# Designing an antibody Fv against a putative cellobiose-specific phosphotransferase enzyme IIB component

Target: MKKITLLCAAGMSTSMLVKAMQKAAADENFECEIAAFPTSEAKEKAAGSDVILLGPQVRFQKGKIAELLPGIPVEAIDMRMYGRMDGAGVLKFAREKMNA

Starting heavy (HC) and light (LC) variable domains, each numbered sequentially: VH: QVQLVQSGAEVKKPGASVKVSCKASGYTITDYPMNWVRQAPGQGLEWMGLINQKYDISNYAQKLQGRVTMTTDTSTSTAYMELRSLRSDDTAVYYCARLLYFGQFDYWGQGTLVTVSS VL: DIQMTQSPSSLSASVGDRVTITCKASQNINDFLGWYQQKPGKAPKRLIYSASKLDSGVPSRFSGSGSGTEFTLTISNLQPEDFATYYCQQTFIFPPTFGQGTKLEIK

Predicted starting complex, target first:
């Protein structure tokens, strides 16, 4: 079971994006755990993730998060996908990055 | 060109329901969540809820839970907001608004006046 | 819910003036703040997103600043078409909430 963790500044779009990603995963029969947390909780909450996705507002923290959680891919979500809650698009991005 | 065109003004009695439509053109309606916002006469803006039918997402303002339903008909490119059990304090202009970058609303419908009076 | 408090509630100014409108959030909202202009009988129009980023087609005399809990909208070289009501909106936490509005009137 794959674990996808979103780190954000707790913006409105992040919670709705997680729900959209979960729906897309169910539609594709992709078994995964998807959850979002504030970047301040990264060390505790993102441990054991197969990929960490950053909301675009916190993309500047990519290096810091990668240092806190070595060995886990850390990638920023495309601003347009994030803003329109494009669940399938972000899920595809996550799946590509965890396989890289 | 993105446009959101809403149905006309309505006059209702307390206890009735109203269903306001919002027809989208210039984009695929399921690509962006649709918000509904209302404004009582002389008052500020109040968020009512959000719908994105593609992902089975709806989120309604807590004070309206149980009285509001938001739907989308993709074949007609039209969003709907239904408010039930109307009260006089539901008198307002109702707007649909498209959600885009950073959670702010980039395009708005022209507004629909709903008057609730006995 | 996050309360958004605008000040002043109204203000009078002349063409050519510089005006500043303040919006305070009841808790940290980072830069998840938009500014809207509304003229009588019209829908709101977005001016600023992400606290400081100008929307397409909005004149450069409009600017936004701030982060955290305190934000400002500044209109320089005020024009006749700028007399309207202005709202801030946070989208950091559900439900998104608006300030009470600031009515800008011609002096």
């Amino acid at each position: 079971m794959k674990k996808i963790t979103l780190l954000c500044a707790a913006g409105m779009s992040t919670s709705m994006l997680v729900k959209a990603m979960q729906k897309a995963a169910a539609d594709e029969n992709f078994e995964c755990e998807i959850a979002a947390f504030p970047t301040s909780e990264a060390k505790e909450k993102a441990a054991g993730s197969d990929v960490i996705l950053l909301g675009p507002q916190v993309r500047f923290q990519k290096g810091k998060i990668a240092e806190l959680l070595p060995g886990i891919p850390v990638e920023a979500i495309d601003m347009r996908m994030y803003g329109r809650m494009d669940g399938a698009g972000v899920l595809k991005f996550a799946r590509e990055k965890m396989n890289a | 060109q993105v446009q959101l065109v809403q149905s006309g003004a309505e006059v209702k009695k307390p206890g009735a329901s109203v269903k306001v439509s919002c027809k989208a053109s210039g984009y695929t309606i399921t690509d962006y969540p649709m918000n509904w916002v209302r404004q009582a006469p002389g008052q500020g803006l109040e968020w009512m809820g959000l719908i994105n039918q593609k992902y089975d997402i709806s989120n309604y303002a807590q004070k309206l839970q149980g009285r509001v339903t938001m739907t989308t008909d993709t074949s007609t490119s039209t969003a709907y907001m239904e408010l039930r059990s109307l009260r006089s304090d539901d008198t307002a202009v109702y707007y649909c608004a498209r959600l885009l970058y950073f959670g702010q609303f980039d395009y708005w419908g022209q507004g629909t006046l709903v008057t609730v009076s006995s | 819910d996050i309360q958004m408090t605008q000040s002043p509630s109204s203000l009078s100014a002349s063409v050519g003036d510089r005006v500043t409108i303040t919006c305070k959030a009841s808790q940290n909202i980072n830069d998840f703040l938009g500014w809207y202009q509304q003229k009588p009988g019209k829908a709101p129009k977005r001016l600023i997103y992400s606290a400081s980023k100008l929307d397409s087609g909005v004149p450069s005399r409009f600017s936004g600043s701030g982060s955290g809990t305190e934000f400002t909208l500044t209109i320089s070289n005020l024009q006749p078409e700028d007399f309207a009501t202005y709202y801030c909106q946070q989208t950091f936490i559900f439900p998104p909430t608006f300030g009470q509005g600031t009515k800008l009137e011609i002096k």

All structures and binding effects here are computed predictions, not measurements.

## Candidate 1

Is the effect on affinity positive, negative or null if we change HC Ser58 to Thr, Leu100 to Val and Phe102 to Pro, plus LC Asn30 to Gln?

Prediction: Positive, and all four carry forward as the current lead. In CDR-H3, Pro102 keeps phenylalanine's contact with target Met79 and adds Gly83, suggesting that a compact ring suits this helix. The longer LC Gln30 reaches the backbone of target Gln57 with a hydrogen bond. HC Thr58 and Val100 make little or no contact, and no single substitution can take the credit.

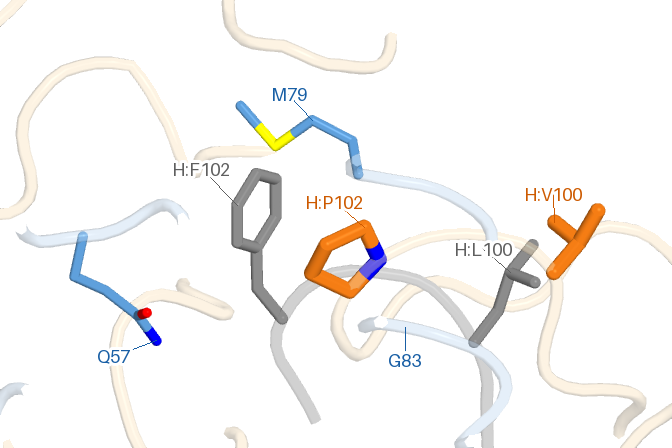
HC Phe102 to Pro and Leu100 to Val with target Gln57, Met79 and Gly83; old side chains are gray, new ones orange and target residues blue. Dashes in these pictures mark polar contacts in a single prediction; only those that persist from model to model count as bonds in the text.

## Candidate 2

Good or bad for binding: LC Asp31 to Trp and Phe94 to Glu?

Prediction: Very bad. Trp31 in CDR-L1 trades a salt bridge with target Arg59 for packing against Gln57. In CDR-L3, Phe94 lies against target Ser13, Met16 and Met85, whereas Glu94 meets only Met12, and the binder shifts. A carboxylate probably suits these greasy methionines poorly.

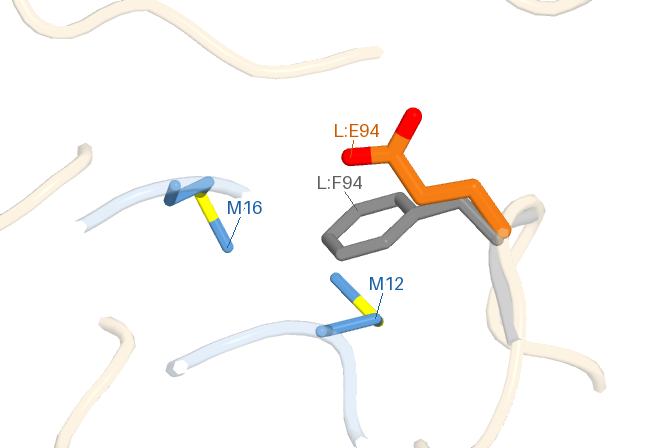
LC Phe94 to Glu with target Met12 and Met16, the old binder overlaid on the new pose.

## Candidate 3

Up, down or flat: where does binding go with HC Tyr32 to Pro, Pro33 to Thr and Leu99 to Tyr?

Prediction: Sharply down. Both original CDR-H1 residues rest on target Arg84, but Pro32 only grazes it and Thr33 meets Met16 and Met85 instead. Tyr99 leaves target Gly83 and hydrogen-bonds to Ser13 as the binder repositions. The new contacts apparently cannot replace the original fit.

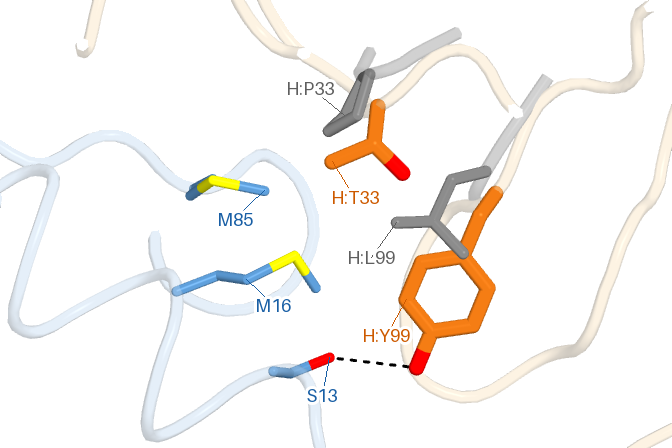
HC Leu99 to Tyr and Pro33 to Thr with target Ser13, Met16 and Met85, the old binder overlaid on the new pose.

## Candidate 4

How would binding shift with HC Tyr32, Tyr55 and Ile57 each changed to Val, plus LC Asp31 to Ala?

Prediction: It would likely weaken greatly. No reliable pose emerges, so we can only consider what is removed. In the current lead, CDR-H2 Tyr55 covers target Ala20, Lys23 and Gly87 and hydrogen-bonds to the Ala88 backbone, while Ile57 contacts Lys19 and Ala20. Shrinking both, while also removing the ring on target Arg84 and the salt bridge to Arg59, plausibly leaves too little grip.

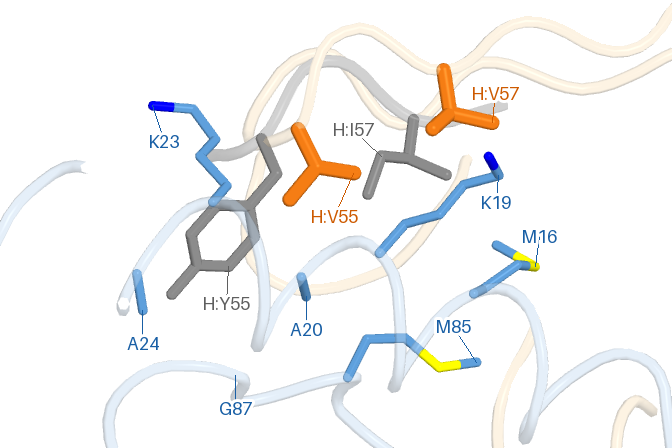
HC Tyr55 to Val and Ile57 to Val with target residues including Lys19, Ala20, Lys23 and Gly87.

## Candidate 5

Should we expect a boost from HC Asp31 to Gly, Tyr55 to Ser and Ile57 to Gln, plus LC Tyr49 to Phe?

Prediction: No, expect a decline. Ser55 retains only target Ala20 from tyrosine's broad footprint, a likely cost. Gln57 of the HC gains a hydrogen bond to the target Met16 backbone but gives up Lys19 and Ala20. HC position 31 and LC framework position 49 hardly engage the target in either form.

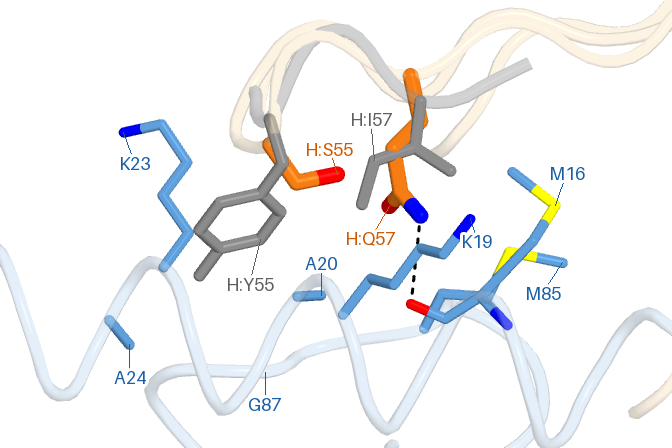
HC Tyr55 to Ser and Ile57 to Gln with target residues including Met16, Ala20 and Lys23.

## Candidate 6

Would you keep or drop HC Pro33 to Ser with Leu50 to Phe?

Prediction: Drop it; binding suffers badly. Ser33 merely brushes target Arg84, where proline sits snugly. Phe50 in CDR-H2 contacts the same target Met16 and Met85 as leucine, but HC Asn52 and LC Phe94 both lose Met85. The larger ring may crowd its neighbours, though the missing proline could matter as much.

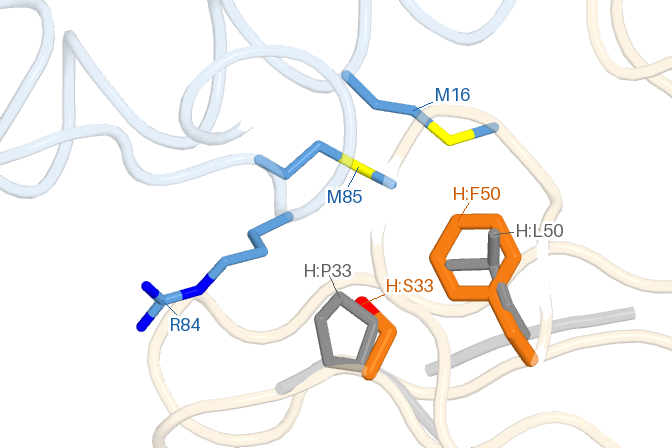
HC Leu50 to Phe and Pro33 to Ser with target Met16, Arg84 and Met85.

## Candidate 7

Is the effect of HC Asn59 to Lys, HC Val100 to Leu and LC Phe32 to Arg positive, negative or null?

Prediction: Negative. Lys59 loses asparagine's contacts with target Met12 and Met16. LC Arg32 keeps target Gln57 but not Pro56, which probably prefers an aromatic face. Leu100 gains packing on target Gly83 and Arg84, but the binder moves and HC Pro102 loses Gly83.

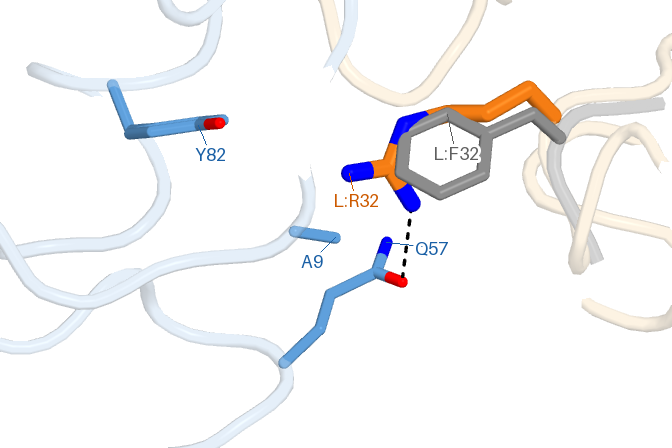
LC Phe32 to Arg with target Ala9, Gln57 and Tyr82, the old binder overlaid on the new pose.

## Candidate 8

Good or bad for binding: HC Tyr32 to Glu and Leu99 to Trp?

Prediction: Very bad. Glu32 still lies against target Arg84 and adds a salt bridge, but Trp99 scarcely reaches Gly83, and HC Ile57 loses target Lys19 and Ala20. The indole may be too bulky here, and an exposed salt bridge, competing with water, may repay little.

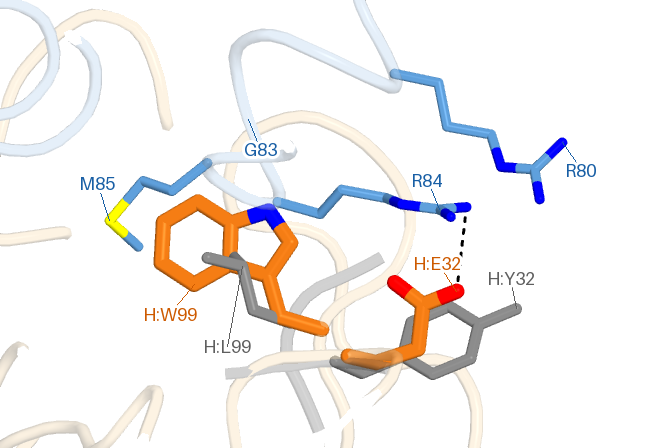
HC Tyr32 to Glu and Leu99 to Trp with target Arg80, Gly83, Arg84 and Met85.

## Candidate 9

Up, down or flat for binding: HC Leu50 to Ile and Leu99 to Glu?

Prediction: Down. Ile50 keeps target Met85 but loses Met16, suggesting that where the side chain branches matters. Glu99 makes only glancing contact with target Gly83, and its charge cannot pair with a backbone carbonyl. HC Pro102 also loses target Met79.

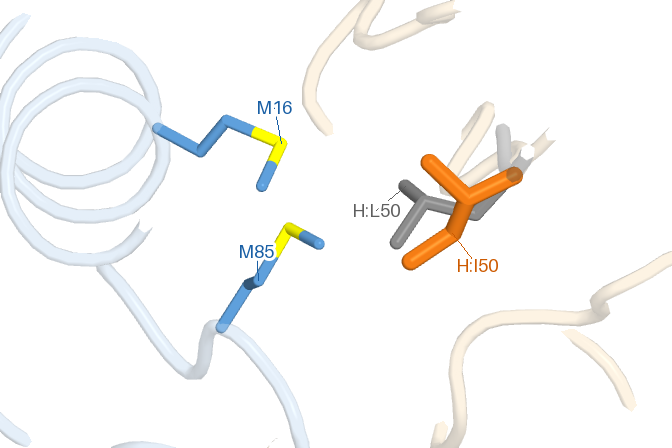
HC Leu50 to Ile with target Met16 and Met85.

## Candidate 10

How would binding shift with HC Asp31 to Asn, LC Phe32 to Trp and LC Phe94 to Trp?

Prediction: It would probably not shift, so the current lead stays. Trp32 extends from target Pro56 and Gln57 onto Met79 and Tyr82, Trp94 keeps phenylalanine's partners, and Asn31 remains marginal. HC Pro102 loses target Gly83, perhaps offsetting any gain. Larger aromatics seem tolerated at both LC sites.

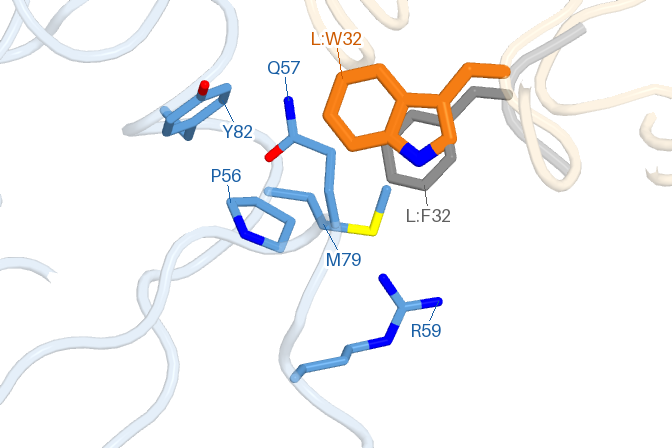
LC Phe32 to Trp with target Pro56, Gln57, Arg59, Met79 and Tyr82.

## Candidate 11

Should we expect a boost from HC Asn52 to Leu, Leu99 to Gln and Tyr101 to Arg?

Prediction: Yes, a boost is likely, and all three enter the current lead. Leu52 exchanges a hydrogen bond to the target Met85 backbone for nonpolar packing on that residue. Gln99 hydrogen-bonds to the target Gly83 backbone; a slim, neutral amide may fit where Tyr, Trp and Glu do not. Arg101 preserves contact with target Met79 and Arg80, presumably through its long aliphatic stem. The gain belongs to the trio.

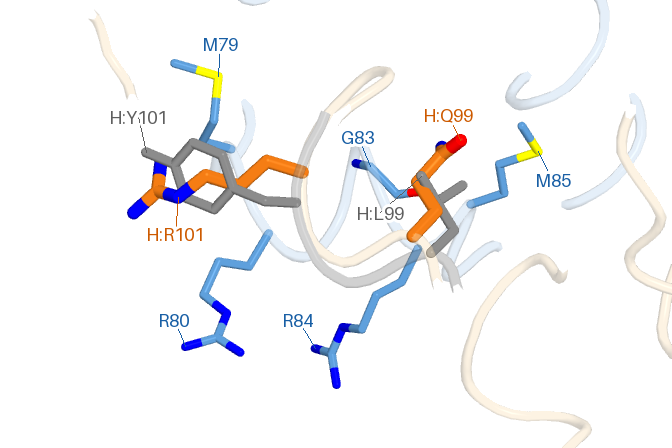
HC Tyr101 to Arg and Leu99 to Gln with target residues including Met79, Arg80 and Gly83.

## Candidate 12

Would you keep or drop HC Leu50 to Asp, Asp56 to Glu and Arg101 to Ser, plus LC Gln30 to Tyr?

Prediction: Drop it; binding suffers badly. Asp50 puts a charge where leucine nestles against target Met16 and Met85. Glu56 loses the salt bridge and hydrogen bond to target Lys19. Ser101 appears too short to cover target Met79 and Arg80, and LC Tyr30 forfeits the bond to target Gln57. Any of these could contribute.

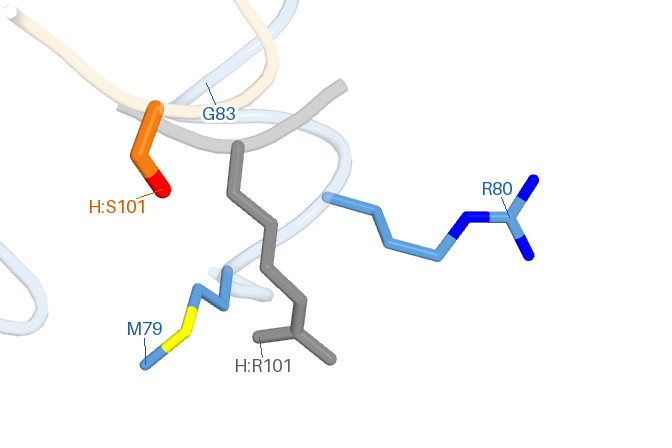
HC Arg101 to Ser with target Met79, Arg80 and Gly83.

## Candidate 13

Is the effect of LC Gln30 to Glu and Ile93 to Leu positive, negative or null?

Prediction: Negative. Leu93 in CDR-L3 gains contact with target Ala10, but Glu30 loses the hydrogen bond to the target Gln57 backbone. Glutamate matches glutamine's shape yet lacks its side-chain donor, a plausible reason for the decline.

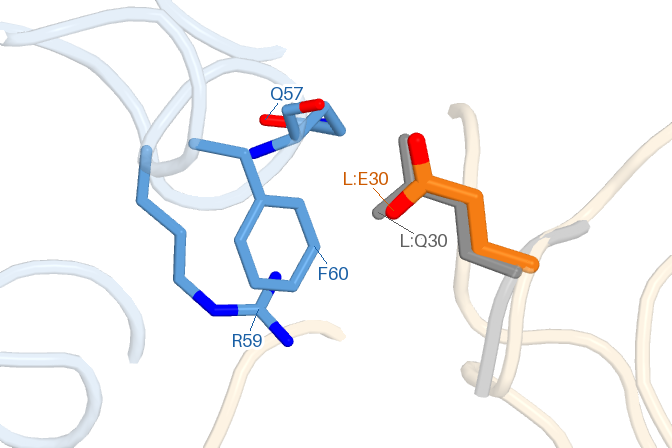
LC Gln30 to Glu with target Gln57, Arg59 and Phe60.

## Candidate 14

Good or bad for binding: HC Tyr55 to Asn, Val100 to Leu and Pro102 to Gly, plus LC Phe32 to Leu?

Prediction: Very bad, with no trustworthy pose to inspect. Three rings disappear together: HC Tyr55 over target Ala20, Lys23 and Gly87, HC Pro102 over Met79, Tyr82 and Gly83, and LC Phe32 over Pro56, Gln57 and Met79. Glycine may also loosen CDR-H3.

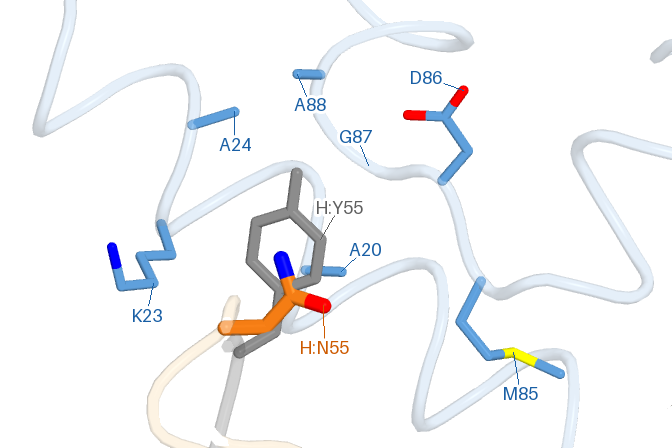
HC Tyr55 to Asn with target residues including Ala20, Lys23, Gly87 and Ala88.

## Candidate 15

Up, down or flat for binding: HC Arg101 to Leu and Pro102 to Phe?

Prediction: Down. Leu101 keeps target Met79 and Arg80, but the restored Phe102 touches only Met79, giving up Tyr82 and Gly83. LC Phe32 also loses target Met79. This supports proline at 102, without isolating it.

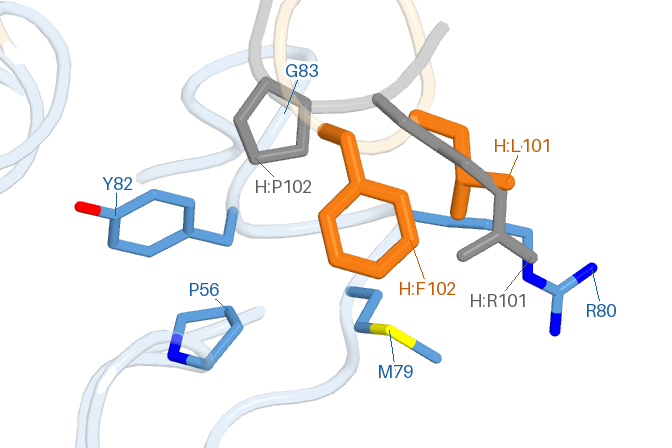
HC Pro102 to Phe and Arg101 to Leu with target residues including Met79, Arg80, Tyr82 and Gly83.

## Candidate 16

How would binding shift with HC Asp31 to Gly and Tyr55 to Val?

Prediction: It would likely weaken. Gly31 gains a hydrogen bond from its backbone to target Arg84. Val55 holds target Ala20 and Lys23 but loses Gly87 and the bond to Ala88. Tyrosine's reach and hydroxyl probably let it bridge these two target helices.

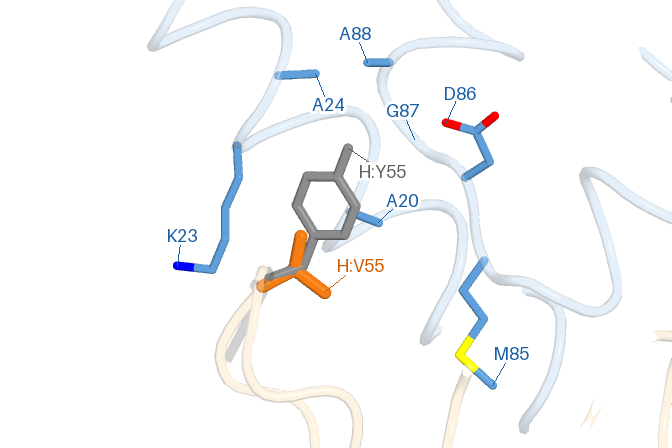
HC Tyr55 to Val with target residues including Ala20, Lys23, Gly87 and Ala88.

## Candidate 17

Should we expect a boost from HC Gly103 to Met and LC Thr91 to Gln?

Prediction: Yes, a boost is likely, and both carry forward. Neither CDR3 position touches the target consistently, before or after, so contacts do not explain the gain. Better support of the loops is one possibility.

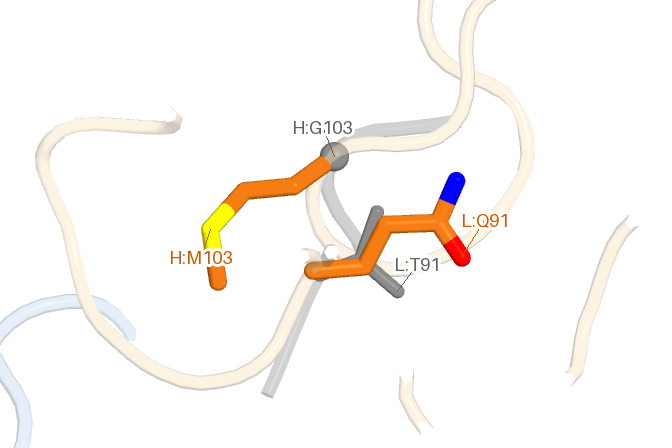
HC Gly103 to Met and LC Thr91 to Gln, with no target residue near enough to draw.

## What the predictions favor

Candidate 17, combining the substitutions of candidates 1, 11 and 17, is the best design overall. Its modelled interface is confident and its predicted binding far better than at the start.

Final sequences: VH: QVQLVQSGAEVKKPGASVKVSCKASGYTITDYPMNWVRQAPGQGLEWMGLILQKYDITNYAQKLQGRVTMTTDTSTSTAYMELRSLRSDDTAVYYCARQVRPMQFDYWGQGTLVTVSS VL: DIQMTQSPSSLSASVGDRVTITCKASQNIQDFLGWYQQKPGKAPKRLIYSASKLDSGVPSRFSGSGSGTEFTLTISNLQPEDFATYYCQQQFIFPPTFGQGTKLEIK

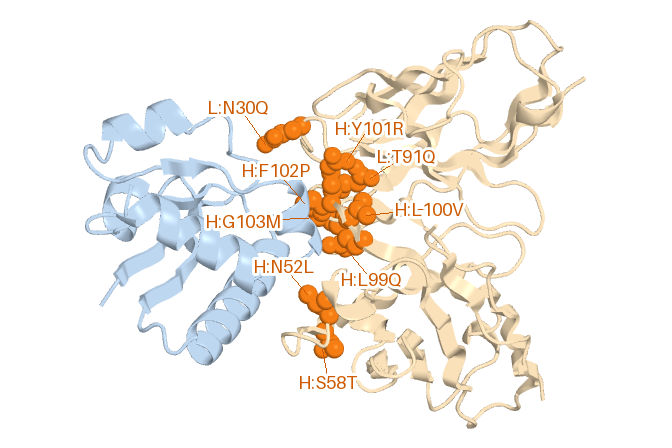
The final complex, with the target pale blue, the binder pale orange and side chains that differ from the start as orange spheres.

The predictions favor nonpolar cover for target Met16 and Met85, supplied by HC Leu50, Leu52 and Ile57, with LC Phe94 on Met16. They favor rings at HC Tyr32 and Pro33 against target Arg84, HC Tyr55 across Ala20, Lys23 and Gly87, HC Pro102 against Met79, Tyr82 and Gly83, and an aromatic at LC 32 over Pro56 and Gln57.

Neutral amides at HC 99 and LC 30 suit the backbones of target Gly83 and Gln57. HC 101 seems to need enough length to reach target Met79, although arginine there sits near the like charge of Arg80.

Because substitutions come in groups, each preference is an inference. The patterns to avoid are shrinking HC Tyr55, putting large aromatics at HC 99, placing charges against the target's methionines, and replacing either backbone-binding glutamine with glutamate.